The surface in question, on the antibiotic biosynthesis monooxygenase of Mycobacterium, runs from a helix through a loop and into a strand, with another helix alongside. It offers a binder acidic side chains, phenylalanine rings and exposed backbone. Our binder is a nanobody, numbered sequentially along its chain. Every structure and binding effect we discuss is predicted by computer, and none has been measured at the bench.

The target: MSVTVILELRFKPEEVAAGRELMGRALQDTRAFDGNLRTDVLIDEDDEAHWLIYELWESVDADEAYRRFRAGEGKLTQLPPLLAAPPVKTRYTTSDV

The starting nanobody: QVQLQESGGGLVQPGGSLRLSCAASGFFFEYAGMSWVRQAPGEGREWVSYIGGPSGKIYYADSVKGRFTIARDNVKNTLYLLMDSLKSDDTAVYYCARRGSLLPGPSNLSSYDVWGQGTQVTVSS

The two are predicted to dock like this:
Amino acid sequence: MSVTVILELRFKPEEVAAGRELMGRALQDTRAFDGNLRTDVLIDEDDEAHWLIYELWESVDADEAYRRFRAGEGKLTQLPPLLAAPPVKTRYTTSDV
Amino acid sequence: QVQLQESGGGLVQPGGSLRLSCAASGFFFEYAGMSWVRQAPGEGREWVSYIGGPSGKIYYADSVKGRFTIARDNVKNTLYLLMDSLKSDDTAVYYCARRGSLLPGPSNLSSYDVWGQGTQVTVSS
Repeated sequence: MSVTVILELRFKPEEVAAGRELMGRALQDTRAFDGNLRTDVLIDEDDEAHWLIYELWESVDADEAYRRFRAGEGKLTQLPPLLAAPPVKTRYTTSDV
Repeated sequence: QVQLQESGGGLVQPGGSLRLSCAASGFFFEYAGMSWVRQAPGEGREWVSYIGGPSGKIYYADSVKGRFTIARDNVKNTLYLLMDSLKSDDTAVYYCARRGSLLPGPSNLSSYDVWGQGTQVTVSS
């Protein structure tokens, strides 16, 4: 069963350009990761430093394999210095309502 | 820069065997889903086989089931296609392709965002 992950990022205002460059490279790996069905970057119309990364994964196992990749070999060590706050990750199931 | 390079094609007799290789670079190969796709003369591209990364999922087109085997070597960053019991209608250029982030399933060619240049396989008596 597919799952949706929302990753909220709040960049320091002076670091938005660096964030765009870093995330542009990082999300290529995300989109190519086995089990990623879709990844969109949503940018707050009123705050270009406030992003939601929408990710659709084919299963919980796919999401968890991806998180292990980012905890290890795929770690984004350059991202935390660009952020004004820690990332917030929430996982959802899809409803038919 | 992401690159895929196929090799191992050639001329082979019907009933023969051939192993294709695809060298991958510029991305985390181990974590990507990969396919072989072929194009016969004068025809469109036809999906052949898929292998997942961590999922380990393997799929084959009906036309090659039981005769072809897809495999990967994540140490060498290489995708393989072992072709046995080759027939004349297997004659084609064979491409390896990396799956991108798209909703269509692995057999839909729009799922693939990086392609190699291809290697020619010719099966002739």

At the outset, the nanobody's CDR1 loop lies against target F33, F69 and E73, CDR2 gathers around target D34, and CDR3 meets target R31, A32 and N36 through T39. We compare each variant with the baseline, the best design up to that point.

## Variant 1: G52A, S55H, G100H

With G52A, S55H and G100H, the nanobody is far less likely to bind, by the model. Binder S55 originally hydrogen-bonds to target D34, G52 grazes that aspartate, and G100 skims target R31 and N36. The variant has no reliable placement, so crowding is only a guess. We keep the starting design.

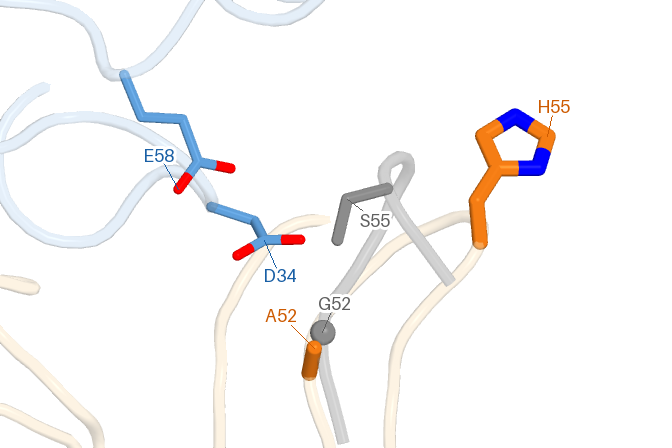
S55H and G52A near target D34 and E58, with old side chains gray, new ones orange and target residues blue. Here and below, any dashes link polar atoms that lie close in one sampled model; only those that persist from model to model count as bonds in the text.

## Variant 2: L103P

L103P is expected to enhance affinity greatly, and it enters the baseline. The binder's leucine rests against target L37, while proline hardly reaches it, so the contacts do not explain the gain. Proline restricts the backbone and may hold CDR3 in a useful shape.

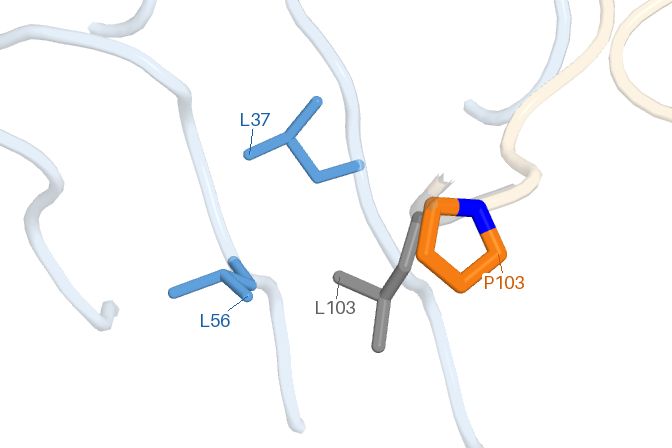
L103P beside target L37 and L56.

## Variant 3: S101I

S101I is predicted to be very harmful, and we drop it. Binder S101 nestles against target R31, pairs with its backbone and hydrogen-bonds to target N36. With isoleucine, no convincing complex emerges. A branched, greasy side chain probably fits this polar spot poorly.

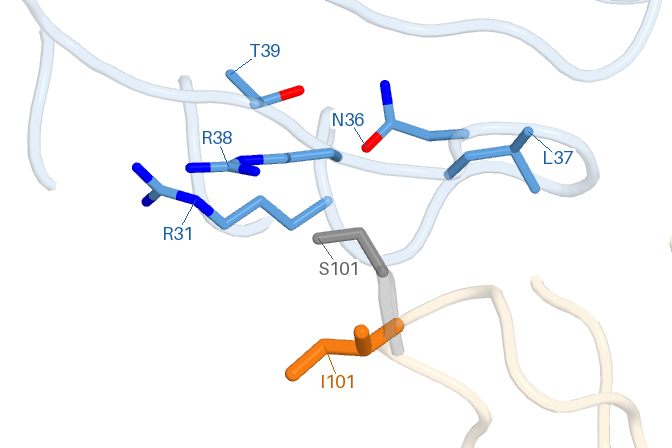
S101I with target R31 and N36 through T39.

## Variant 4: E30R, S101P

Together, E30R and S101P leave the modelled interaction essentially unchanged, and the baseline stands. Arginine removes the binder's negative charge near target E73, though it makes little contact. Proline sits against target R31 and N36 without serine's hydrogen bonds. A gain and a loss may be cancelling.

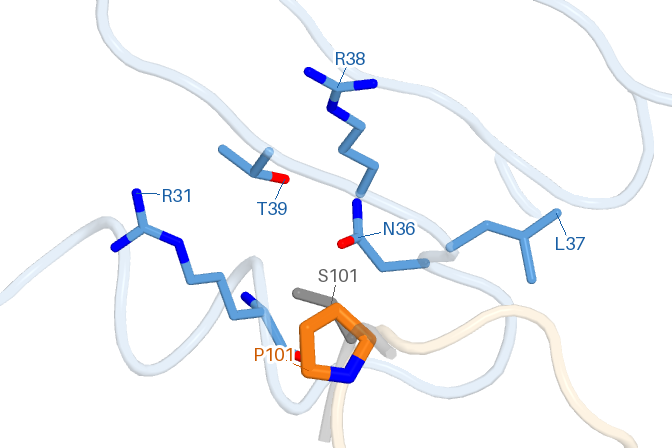
S101P against target R31 and N36 through T39.

## Variant 5: Y31M, S101Q

The modelled interaction gets much weaker with Y31M and S101Q, so neither is kept. Binder Y31 normally lies against target F33 and F69, hydrogen-bonding to E73 and the backbone of D34. Methionine has neither ring nor hydroxyl, and glutamine outgrows the serine beside target R31. The new arrangement is uncertain, and either mutation could be responsible.

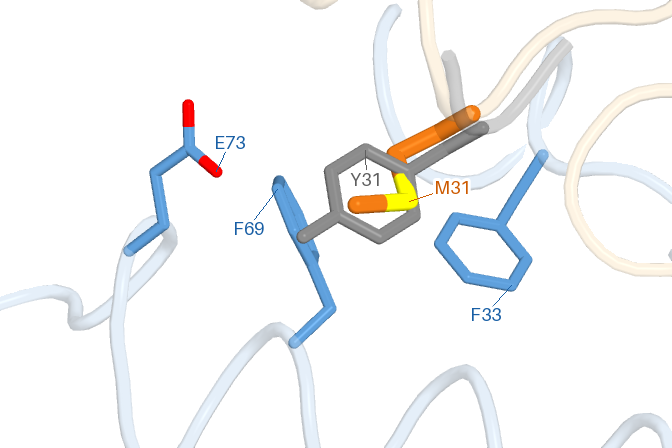
Y31M among target F33, F69 and E73.

## Variant 6: K57N, R99M

K57N with R99M is expected to reduce affinity sharply, and we discard both. In the baseline, binder K57 forms a salt bridge with target E58, while R99 brushes target R31, A32 and L37. Removing positive charges near an acidic surface is plausibly costly, but we have no dependable structure to check.

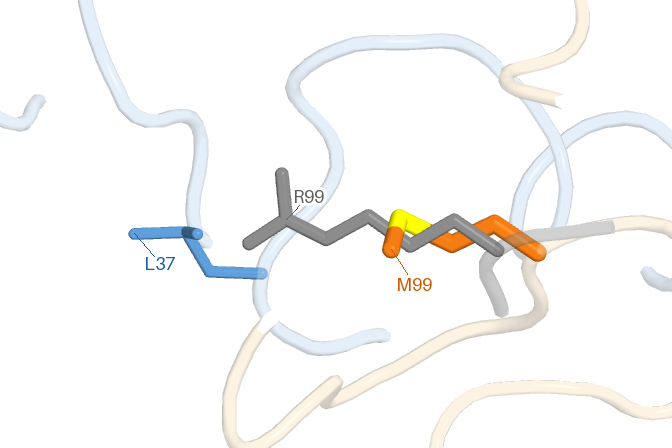
R99M near target L37.

## Variant 7: F28M, G33L

The model makes binding far less likely with F28M and G33L, so the baseline stays. Binder F28 spreads across target D29, F69 and E73, and binder G33 just meets target A32 and D34. The variant finds no clear position, perhaps because it lacks the ring or because leucine needs too much room.

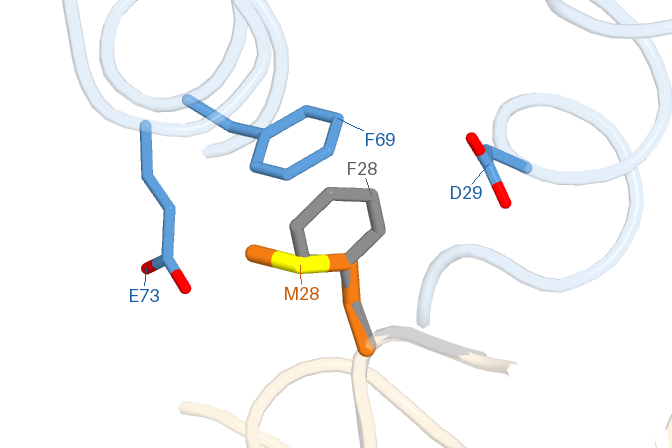
F28M near target D29, F69 and E73, with the variant laid onto the baseline's pose.

## Variant 8: A32V, L102V, P103A

Combining A32V, L102V and P103A is predicted to be very harmful, and none is retained. Binder V32 presses more fully on target A32, while positions 102 and 103 still only graze target L37. Elsewhere, binder R98 leaves target A32, and S101 loses its hydrogen bond to target N36. Added bulk or the missing proline may shift CDR3.

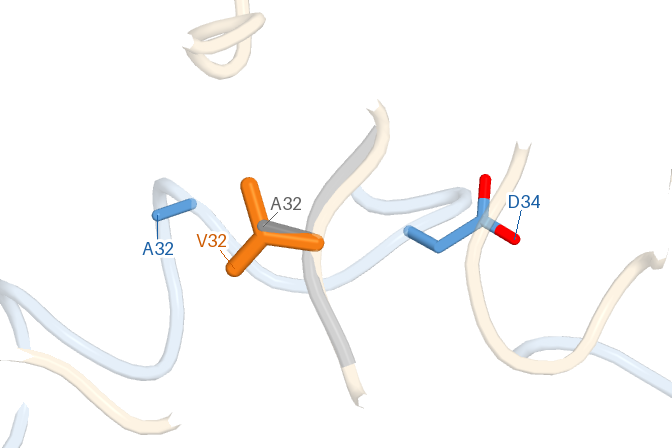
Binder A32V facing target A32 and D34.

## Variant 9: G33R

On its own, G33R is expected to reduce affinity, and we set it aside. Where glycine makes scant contact, arginine leans on target D34 and hydrogen-bonds to the backbone of target R31, F33 and N36. But binder Y50 loses its bond to D34, and binder P54 leaves target F33 and A65. The new contacts seem to come at CDR2's expense.

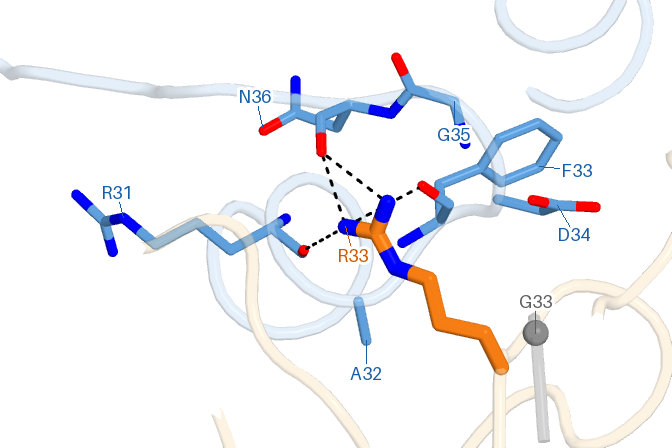
G33R alongside target R31 through N36.

## Variant 10: F28D, G33R, S55R

With F28D, G33R and S55R, the modelled interaction gets far weaker, and nothing carries forward. Aspartate replaces a ring that lies against target D29 and E73, inviting repulsion. Beside target D34, long arginines replace a glycine and a hydrogen-bonding serine. Without a trustworthy complex, these remain possible causes.

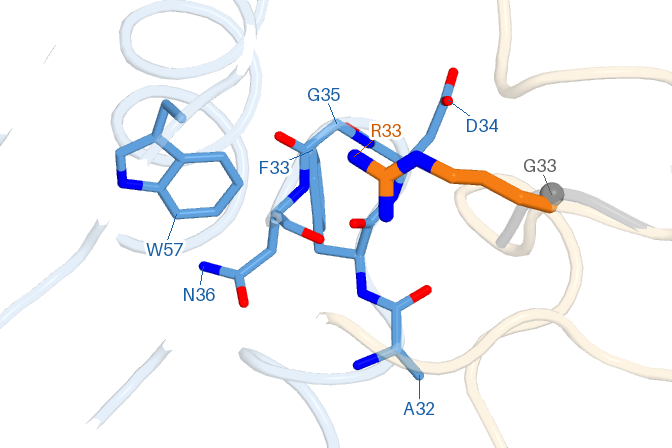
G33R near target A32 through N36 and W57, with the variant superimposed on the baseline's pose.

## Variant 11: S101P, L102Y, P104G

S101P, L102Y and P104G are predicted to be helpful together, and all join the baseline. Binder P101 stays against target R31 but gives up serine's hydrogen bonds. Y102 pairs backbone to backbone with target L37, which leucine only brushes in the previous baseline. Position 104 has no lasting contact either way. The pairing may help, though we cannot credit one mutation.

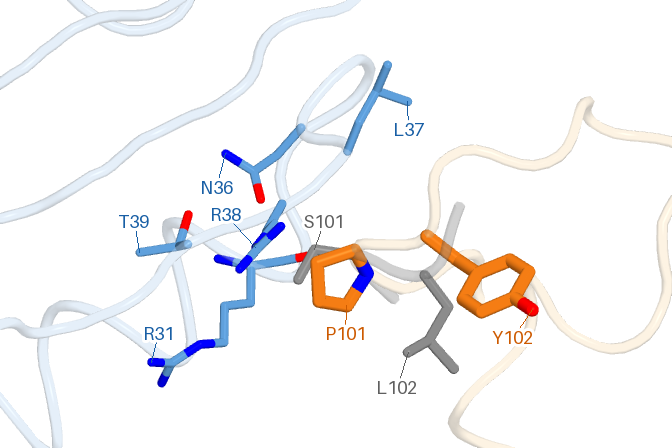
S101P and L102Y with target R31 and N36 through T39.

## Variant 12: G52R, G53R, P101L

After G52R, G53R and P101L, binding is much less likely, by the model, and we keep the baseline. Both binder glycines sit by target D34, with G53 hydrogen-bonding through its backbone, and P101 rests on target R31. The variant cannot be placed reliably. Bulk may outweigh any attraction between arginine and aspartate.

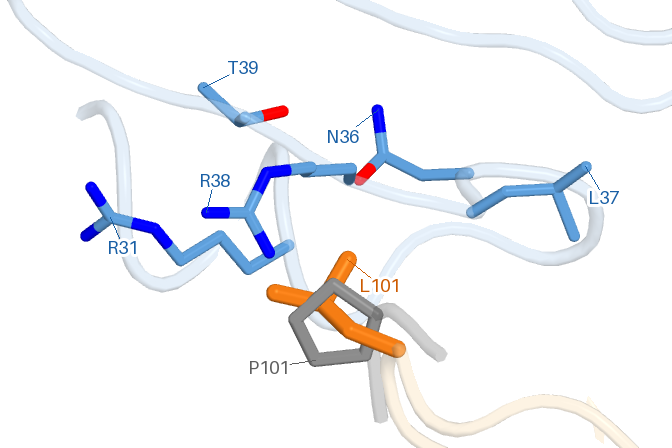
P101L near target R31 and N36 through T39.

## Variant 13: S55N, P101M, P103W

We expect a large loss of affinity from S55N, P101M and P103W, so they are dropped. Binder N55 preserves the hydrogen bonds to target D34, and W103 gains packing and a hydrogen bond at target L37, but M101 scarcely reaches target R31. Although binder Y31 and Y102 add contacts, Y50, P54 and K57 lose theirs with target D34, A65 and E58, respectively. Again, CDR2 appears to pay.

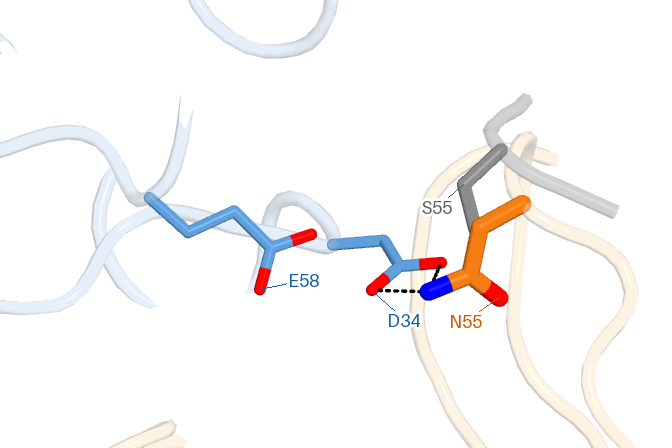
S55N beside target D34 and E58.

## Variant 14: E30R, P101S

The modelled interaction gets stronger with E30R and P101S, giving us a new baseline. Binder S101 recovers hydrogen bonds that proline lacks, to target N36 and the backbone of target R31, R38 and T39. Meanwhile, binder R30 removes the like-charge pairing with target E73. Both could contribute.

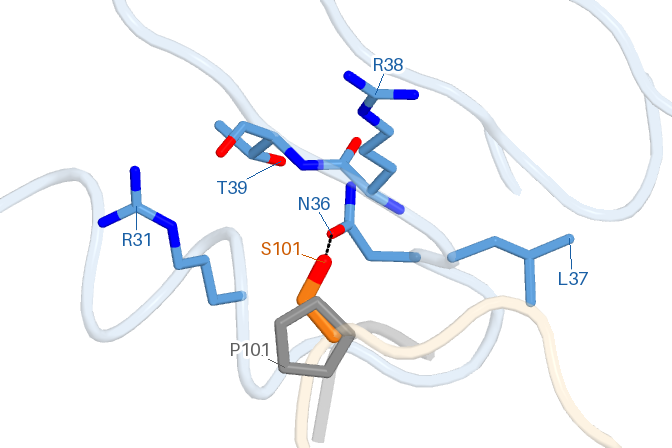
P101S with target R31 and N36 through T39.

## Variant 15: R99N, S101R, Y102L

R99N, S101R and Y102L are predicted to do great harm, and none stays. Binder position 99 remains peripheral, R101 loses serine's hydrogen bonds, and L102 lets go of target L37. Binder R30 gains a salt bridge to target E73, apparently too little to offset a loosened CDR3.

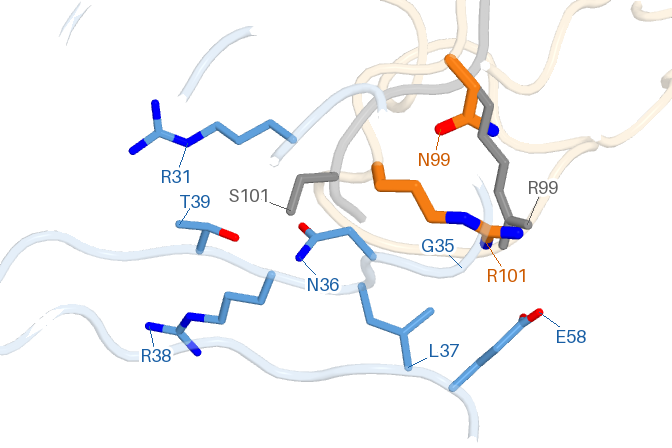
S101R and R99N near target R31, G35 through T39, and E58.

## Variant 16: R98W

R98W alone makes the nanobody far less likely to bind, by the model, and is rejected. Tryptophan lies against target A32, as arginine does, and binder R99 gains a hydrogen bond to the backbone of target N36. Yet binder S101 loses its hold on target R31 and N36, suggesting that the large ring displaces the loop.

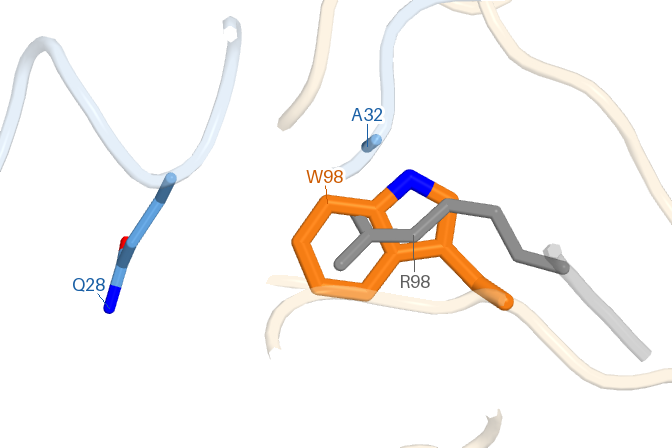
R98W beside target Q28 and A32.

## Variant 17: G33V, R98E, S101V

G33V, R98E and S101V greatly weaken the modelled interaction, leaving the baseline in place. Binder V33 gains contacts with target A32 and D34, and E98 still meets A32. However, V101 disengages, and Y102 trades backbone pairing with target L37 for packing. Binder Y50 and P54 also lose target D34 and A65, respectively, so the damage seems spread across CDR2 and CDR3.

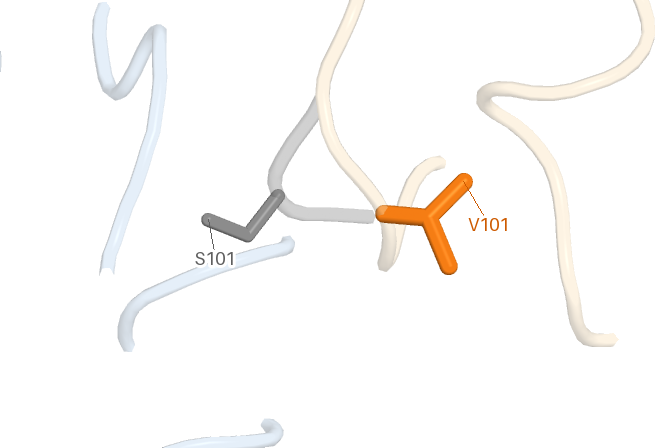
S101V with the old binder laid onto the new pose, and no target residue near enough to draw.

## Variant 18: S101R

By itself, S101R is expected to reduce affinity, and we do not keep it. Arginine makes no stable target contact in place of serine's network, and binder Y102 rests on target L37 without its backbone hydrogen bond. The long side chain probably cannot fit where serine does.

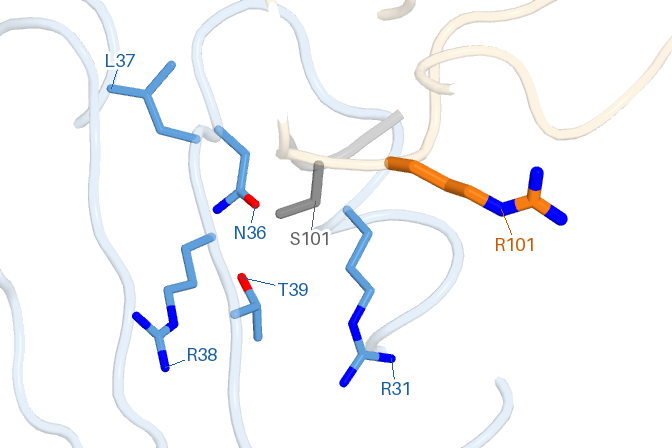
S101R with target R31 and N36 through T39.

## What this target wants

The best design overall is variant 14, which differs from the start by E30R, L102Y, L103P and P104G. By the model, it is far more likely to bind than the starting nanobody, and its interface is predicted with confidence.

Its sequence: QVQLQESGGGLVQPGGSLRLSCAASGFFFRYAGMSWVRQAPGEGREWVSYIGGPSGKIYYADSVKGRFTIARDNVKNTLYLLMDSLKSDDTAVYYCARRGSYPGGPSNLSSYDVWGQGTQVTVSS

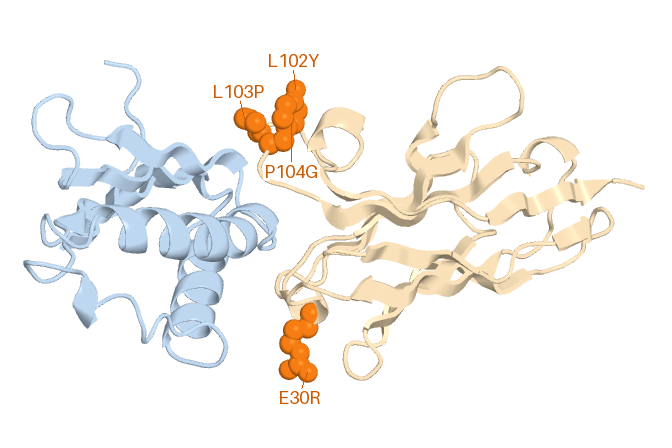
The final complex, with the target pale blue, the binder pale orange and side chains that differ from the start as orange spheres.

The predictions favor a binder that surrounds target D34 with hydrogen bonds from Y50, G53 and S55, with P54 packed alongside and K57 paired with target E58. Aromatic binder residues F28 and Y31 cover the patch around target F69. None of these positions is changed alone, so their individual importance is inferred.

In CDR3, the predictions favor arginine at 98, a small hydrogen-bonding serine at 101, backbone pairing between 102 and target L37, and proline at 103, the clearest single gain. Proline at 101 is tolerated in combination with other mutations, and removing the acid at binder position 30 may help beside target E73.

They argue against long or branched side chains at binder position 101, tryptophan at 98, and bulk in place of the glycines near target D34. On this surface, a new contact is not expected to help if it dislodges the hydrogen bonds already in place.